# Nanobody mutations against a Comamonadaceae DUF3331 domain-containing protein

Target sequence: MSKLLSINARPSDGLASLTVRDSGELYSGQLWSKCKARKSGVCDASGERYRPGAEIYRPVGNSRNRSMRILAALIDNT

Starting nanobody, numbered sequentially along the chain: DVQLQASGGGSVQAGGSLRLSCVASQNLSTGVAMGWYRQVPGSQRERVALIKGSVEVYAGSVEGRFTISRDNAKNSIYLQMNNLKPEDSAVYYCRANAGGSYWGQGTQVTVSS

Backbone model:
């Protein structure tokens, strides 16, 4: 089960350092970037469905949890 | 329009606790995101905690010390602030994101060493 545990930093607009848990693994201070969803999906933090065009965050790079997606409303400071 | 009334601020020594309350003028579903923000003069307003449905999200600087909660029967959210530090001193605002941003008035928290 995936969880958003904390937001550690927002270094710039559209970037966030997050601590998340996915399938029992902890990713501490992982860099995530904002994009618009190209496909429908499910927010890994809330279980909420989203449609193409929704603003979401995804991990930067090639981590094991790279398929995680979190709605930007949970991350952004607005 | 939704009106929000925040209360519970005050002065406390470091290591102390405070509980903030925010009551909404109408029932908001648990799917409506609500949160606590804080601001120090000269800085941007920072989100401290968010609650939406069963999800609670915290700023890393307060994780483990602060707890957000919601009592929908009372149209209220709360912020339990434990082990307070001088850097937690700020004006605290509650917010509801219900098709637009609605803000309460600020409540001052002052933590002295």
């Amino acid at each position: 089960m995936s969880k958003l545990l904390s937001i550690n930093a927002r270094p710039s607009d559209g970037l966030a350092s997050l601590t998340v848990r996915d399938s029992g693994e902890l990713y501490s201070g992982q860099l995530w970037s904002k994009c618009k969803a190209r496909k429908s999906g499910v927010c890994d933090a809330s279980g909420e469905r989203y449609r193409p065009g929704a603003e979401i965050y995804r991990p930067v790079g090639n981590s094991r949890n790279r398929s995680m997606r979190i709605l930007a409303a949970l991350i952004d400071n607005t | 329009d939704v009106q929000l009334q925040a209360s519970g601020g005050g002065s406390v020594q470091a290591g102390g606790s405070l509980r903030l309350s925010c009551v909404a003028s109408q029932n908001l579903s648990t799917g409506v995101a609500m949160g606590w923000y804080r601001q120090v003069p000269g800085s941007q307003r920072e989100r401290v905690a968010l609650i939406k449905g069963s999800v609670e999200v915290y700023a890393g600087s307060v994780e483990g010390r602060f707890t957000i909660s919601r009592d929908n029967a009372k149209n209220s959210i709360y912020l339990q602030m434990n082990n307070l530090k001088p850097e937690d001193s700020a004006v605290y605002y509650c917010r509801a994101n219900a098709g637009g941003s609605y803000w309460g008035q600020g409540t001052q928290v002052t933590v002295s060493s």

All structures and binding effects described here are computed, and none has been measured.

## 1. Arg95Tyr

Arg95, in the nanobody's CDR3, hydrogen-bonds to the backbone of target Thr78. Tyrosine is predicted to weaken binding, so the starting design remains the template. The candidate cannot be docked reliably, perhaps because a rigid ring lacks arginine's reach and charge.

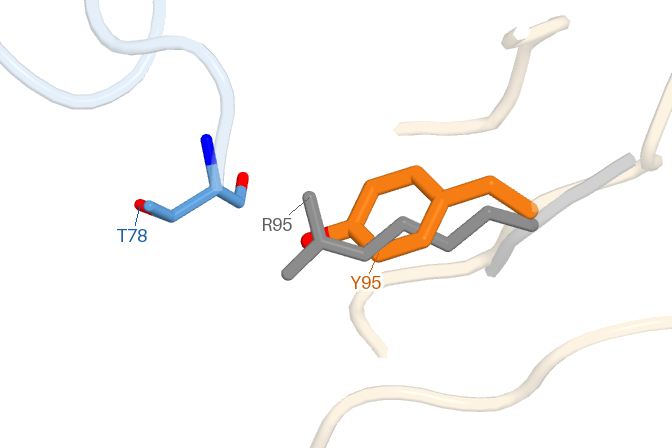
Arg95Tyr overlaid on the template pose near Thr78, with the old side chain gray, the new one orange and the target blue. Dashes in these pictures mark polar contacts in a single prediction; the discussion ignores those that don't recur across predictions.

## 2. Asn97Asp

CDR3 residue Asn97 has no persistent contact with the target. The mutation is predicted to be neutral and is not kept. Aspartate finds no partner either, which probably explains why the added charge matters little.

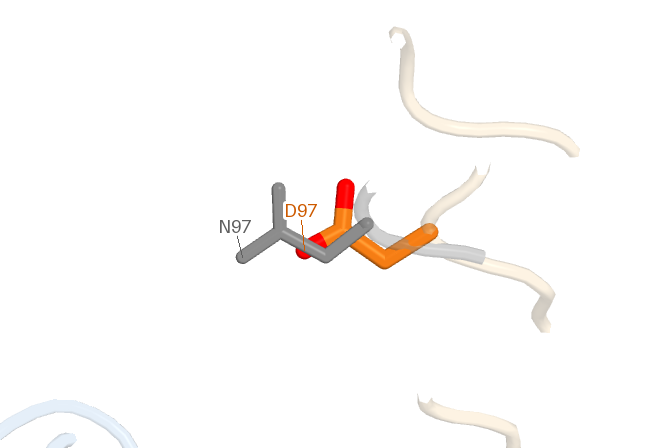
Asn97Asp, with no target residue close enough to draw.

## 3. Val55Leu/Tyr58Phe

In CDR2, Val55 rests against target Ser46, and Tyr58 pairs backbone to backbone with target Ile7. The candidate ranks lower and is dropped. Its binding mode is uncertain, and this pair alone cannot show which mutation is responsible.

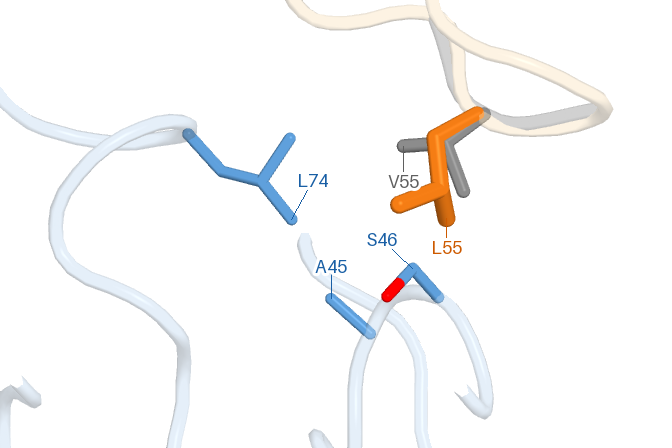
Val55Leu overlaid on the template pose near target Ala45, Ser46 and Leu74.

## 4. Arg95Trp

Tryptophan replaces the arginine that bonds to the backbone of target Thr78. Predicted affinity decreases, and Arg95 stays. As with tyrosine, no dependable pose emerges, suggesting that this site suits a flexible, charged donor better than an aromatic ring.

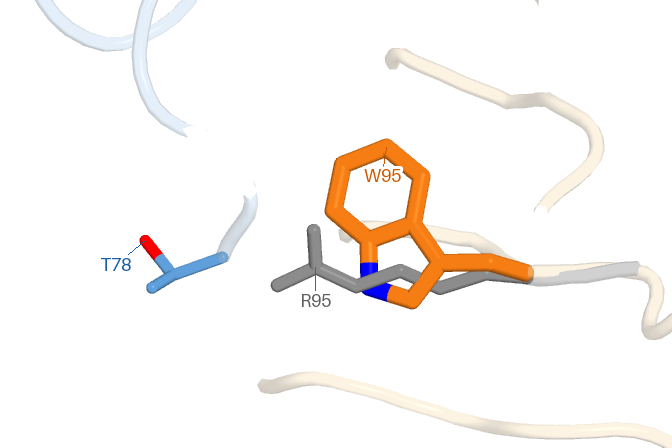
Arg95Trp overlaid on the template pose near target Thr78.

## 5. Ala59Leu

Ala59 in CDR2 only grazes target Ile7. Leucine is predicted to strengthen binding greatly, and this candidate becomes the template. Leu59 lightly touches target Ser6 as well as Ile7. It may shelter the neighboring backbone hydrogen bonds, but such faint contacts do not explain so large a gain.

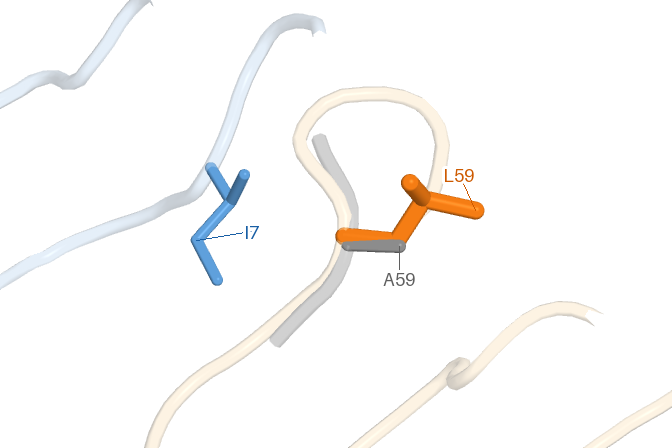
Ala59Leu beside target Ile7.

## 6. Glu56Phe

CDR2 residue Glu56 makes marginal contact with target Leu4. Predicted affinity is essentially unchanged, so the template stands. Phe56 also just brushes Leu4, and the ring apparently finds little surface to cover in this pose.

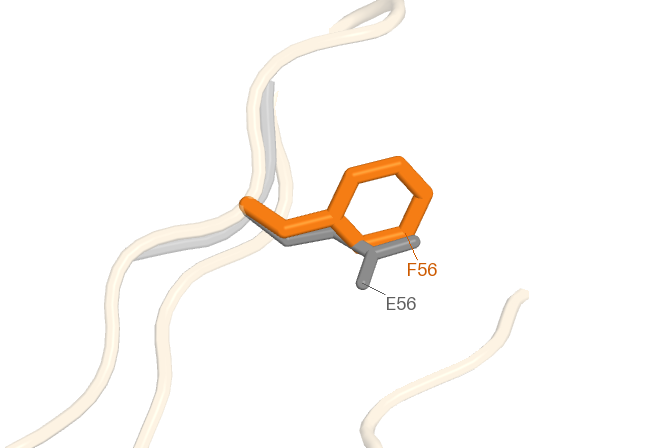
Glu56Phe, with no target residue close enough to draw.

## 7. Leu59Arg/Arg95Lys

Leu59 skims target Ser6 and Ile7, while Arg95 bonds to the backbone of target Thr78. The candidate is a poorer predicted binder and is set aside. Lys95 preserves that bond, and nanobody Arg47 gains one to the backbone of target Ala73. However, Arg59 lies near the like charge of target Arg10. Repulsion is a plausible cause, although the two mutations are not separated.

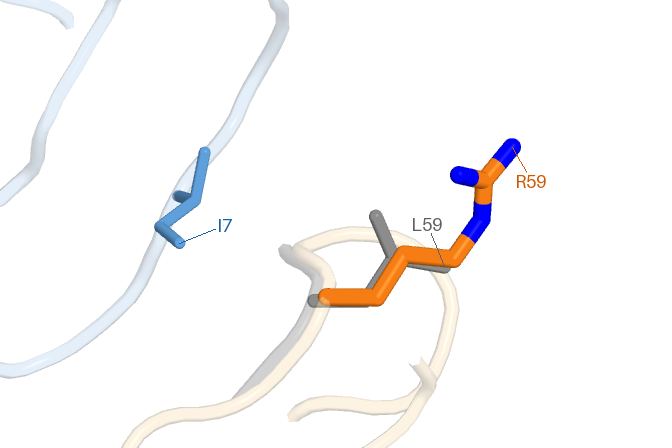
Leu59Arg beside target Ile7.

## 8. Leu50Phe/Lys52Gly

In CDR2, Leu50 sits against target Leu74, and Lys52 forms a salt bridge with target Glu48. The pair is predicted to be strongly deleterious and is discarded. The complex has no well-defined arrangement. Glycine cannot form the salt bridge and phenylalanine may crowd Leu74, so either could contribute.

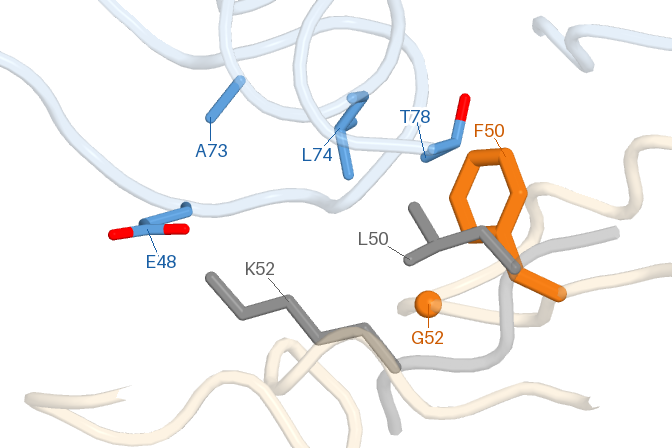
Leu50Phe/Lys52Gly with target Glu48, Ala73, Leu74 and Thr78.

## 9. Lys52Asn

Here only the lysine paired with target Glu48 changes. Predicted affinity decreases sharply, and Lys52 is retained. The candidate's placement on the target is unreliable. Asparagine is polar but short and uncharged, so the loss suggests that Glu48 needs a positive partner that can reach it.

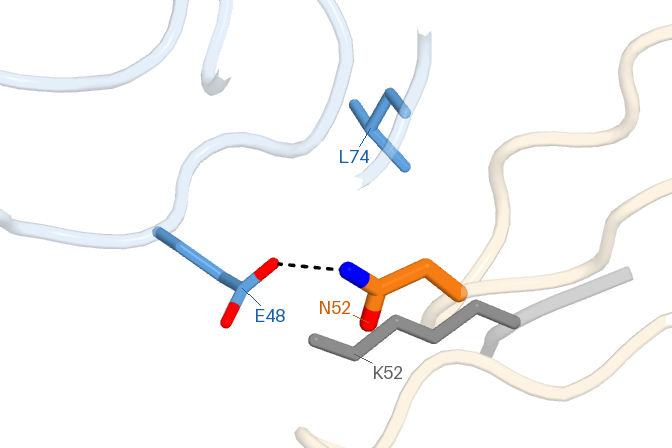
Lys52Asn with target Glu48 and Leu74.

## 10. Glu56Thr/Leu59Ala

Glu56 lies at the edge of target Leu4, and Leu59 lightly meets target Ser6 and Ile7. The candidate ranks about level with the template, which is kept. Thr56 and Ala59 make the same faint contacts. Given leucine's earlier gain, threonine may offset its removal, or that gain may depend little on leucine itself. The contacts do not settle the matter.

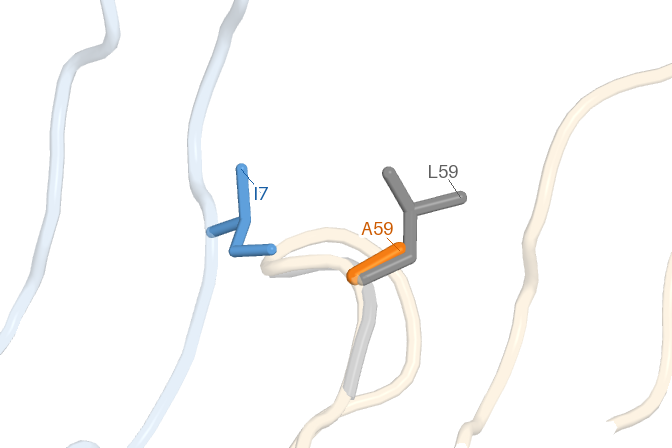
Leu59Ala beside target Ile7.

## 11. Leu50Val

Valine shortens the side chain that meets target Leu74. The candidate ranks far lower and is not carried forward. It yields no trustworthy pose. Valine is still hydrophobic, but probably falls short of the surface that leucine covers.

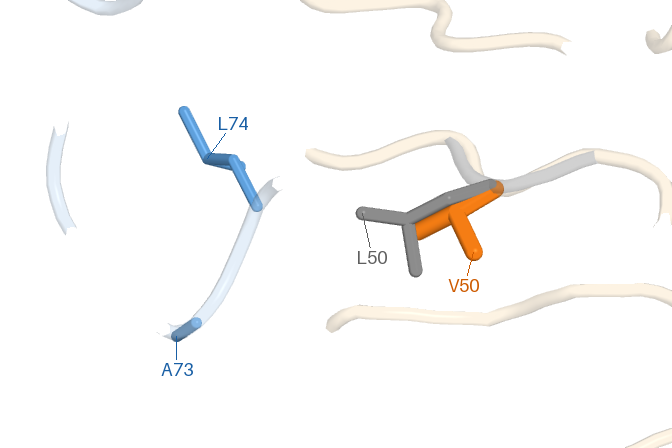
Leu50Val overlaid on the template pose near target Ala73 and Leu74.

## 12. Val55Leu

The valine lying against target Ser46 becomes leucine, this time alone. This is predicted to weaken binding severely, so Val55 stays. The docking is again uncertain. Leucine may be too long for the space, and it could have been enough to cause the loss in candidate 3.

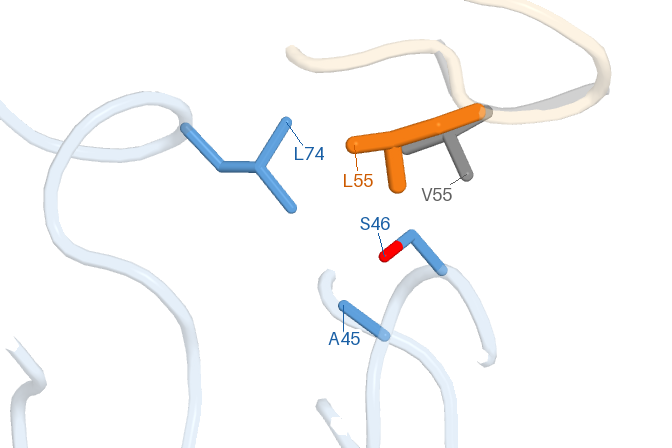
Val55Leu overlaid on the template pose near target Ala45, Ser46 and Leu74.

## 13. Leu50Trp

Tryptophan enlarges the side chain in contact with target Leu74. The result is a much poorer predicted binder, and the template is unchanged. No convincing pose is found. With both smaller and larger replacements faring badly, position 50 appears to need a close fit in shape as well as hydrophobicity.

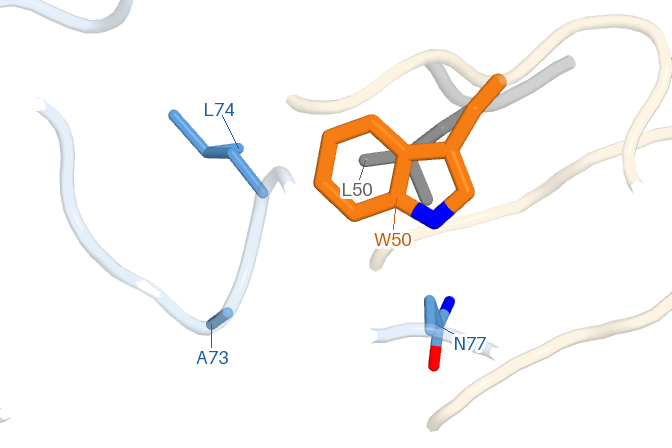
Leu50Trp with target Ala73, Leu74 and Asn77.

## 14. Val55Ser

A small polar residue replaces the valine next to target Ser46. The mutation is predicted to be deleterious and is dropped. Ser55 hydrogen-bonds to the backbone of target Ala45, but this apparently does not repay the lost nonpolar contact. Together with the leucine result, this points to a snug site sized for valine.

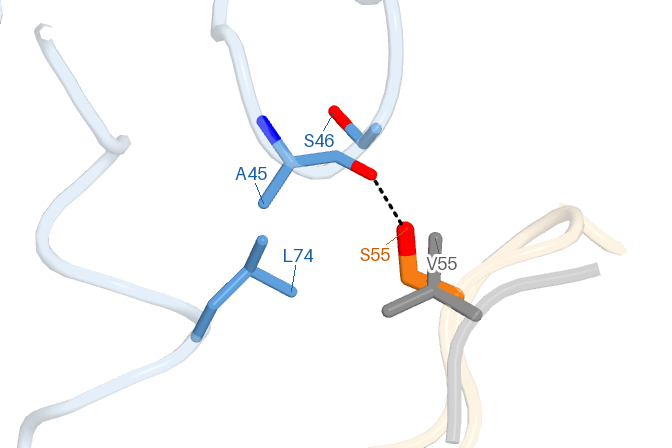
Val55Ser with target Ala45, Ser46 and Leu74.

## 15. Ser54Asp/Tyr58Phe

In CDR2, Ser54 has no lasting target contact, and Tyr58 shares backbone hydrogen bonding with target Ile7. Predicted affinity increases, and the candidate becomes the template. Asp54 still has no stable partner, while the backbone of Phe58 now bonds to target Leu5 as well as Ile7. CDR2 may be lying more closely along the target's N-terminal strand, but neither mutation can be credited alone.

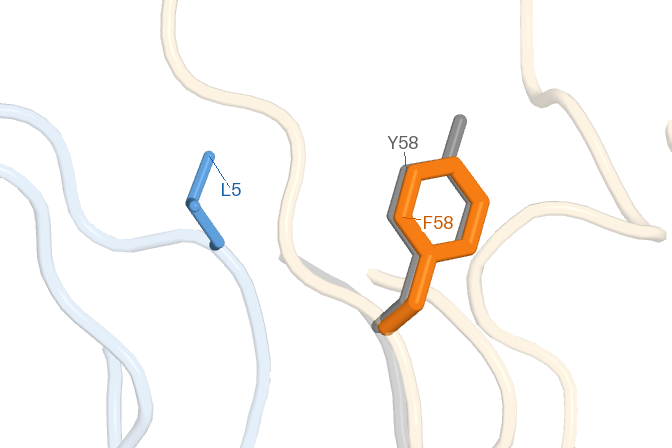
Tyr58Phe beside target Leu5.

## 16. Glu56Phe

In the current template, Glu56 lightly touches target Leu4 and Leu5. Phenylalanine is predicted to strengthen binding greatly and is kept. Phe56 lies against target Ser2 and pairs its backbone with target Lys3 and Leu5. Nanobody Asp54 gains backbone bonding to Lys3, Val55 gains contact with target Ala45, and Val57 shifts from Leu4 to Leu5.

The likely reason is a longer stretch of strand pairing, since phenylalanine favors extended backbones more than glutamate does. The same mutation was neutral in candidate 6, so its predicted benefit seems to depend on Asp54, Phe58 or both.

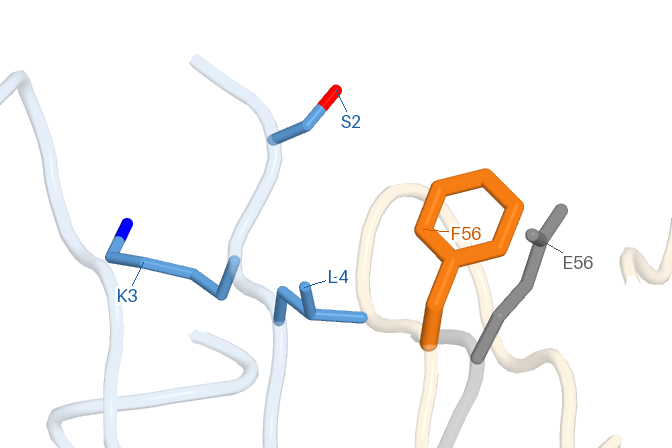
Glu56Phe with target Ser2, Lys3 and Leu4.

## The best design and what the target favors

Candidate 16 is the best overall. It carries Ser54Asp/Glu56Phe/Tyr58Phe/Ala59Leu, ranks far higher than the starting nanobody and has a confidently modelled interface.

Final sequence: DVQLQASGGGSVQAGGSLRLSCVASQNLSTGVAMGWYRQVPGSQRERVALIKGDVFVFLGSVEGRFTISRDNAKNSIYLQMNNLKPEDSAVYYCRANAGGSYWGQGTQVTVSS

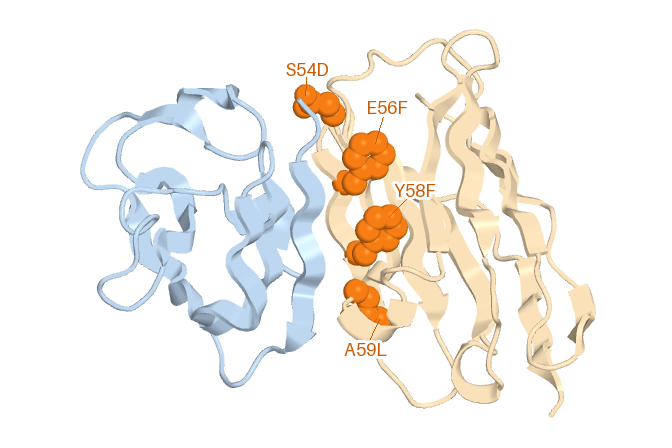
The whole final complex, with the target pale blue, the nanobody pale orange and side chains that differ from the start as orange spheres.

The predictions favor a binder that pairs with the target's N-terminal strand. Nanobody Asp54, Phe56, Phe58 and Gly60 form backbone bonds along target Lys3, Leu5 and Ile7. Nonpolar side chains cover this stretch, with Phe56 against Ser2, Val57 against Leu5 and Ile7, and Phe58 against Leu4. Leucine is carried at position 59, although its role is unclear.

Nearby, the predictions favor the original residues: leucine at 50 against target Leu74, a long, positive lysine at 52 for target Glu48, and compact valine at 55 against target Ala45 and Ser46. The target's C-terminal end is held by hydrogen bonds, including one from Arg95 to the Thr78 backbone. Framework residues Tyr37, Arg45 and Arg47 also bond to this end, but were never varied.

The changes to avoid, by these predictions, are resizing Leu50 or Val55, removing the charge of Lys52, placing an aromatic ring at 95 and, more tentatively, putting a positive charge at 59 near target Arg10.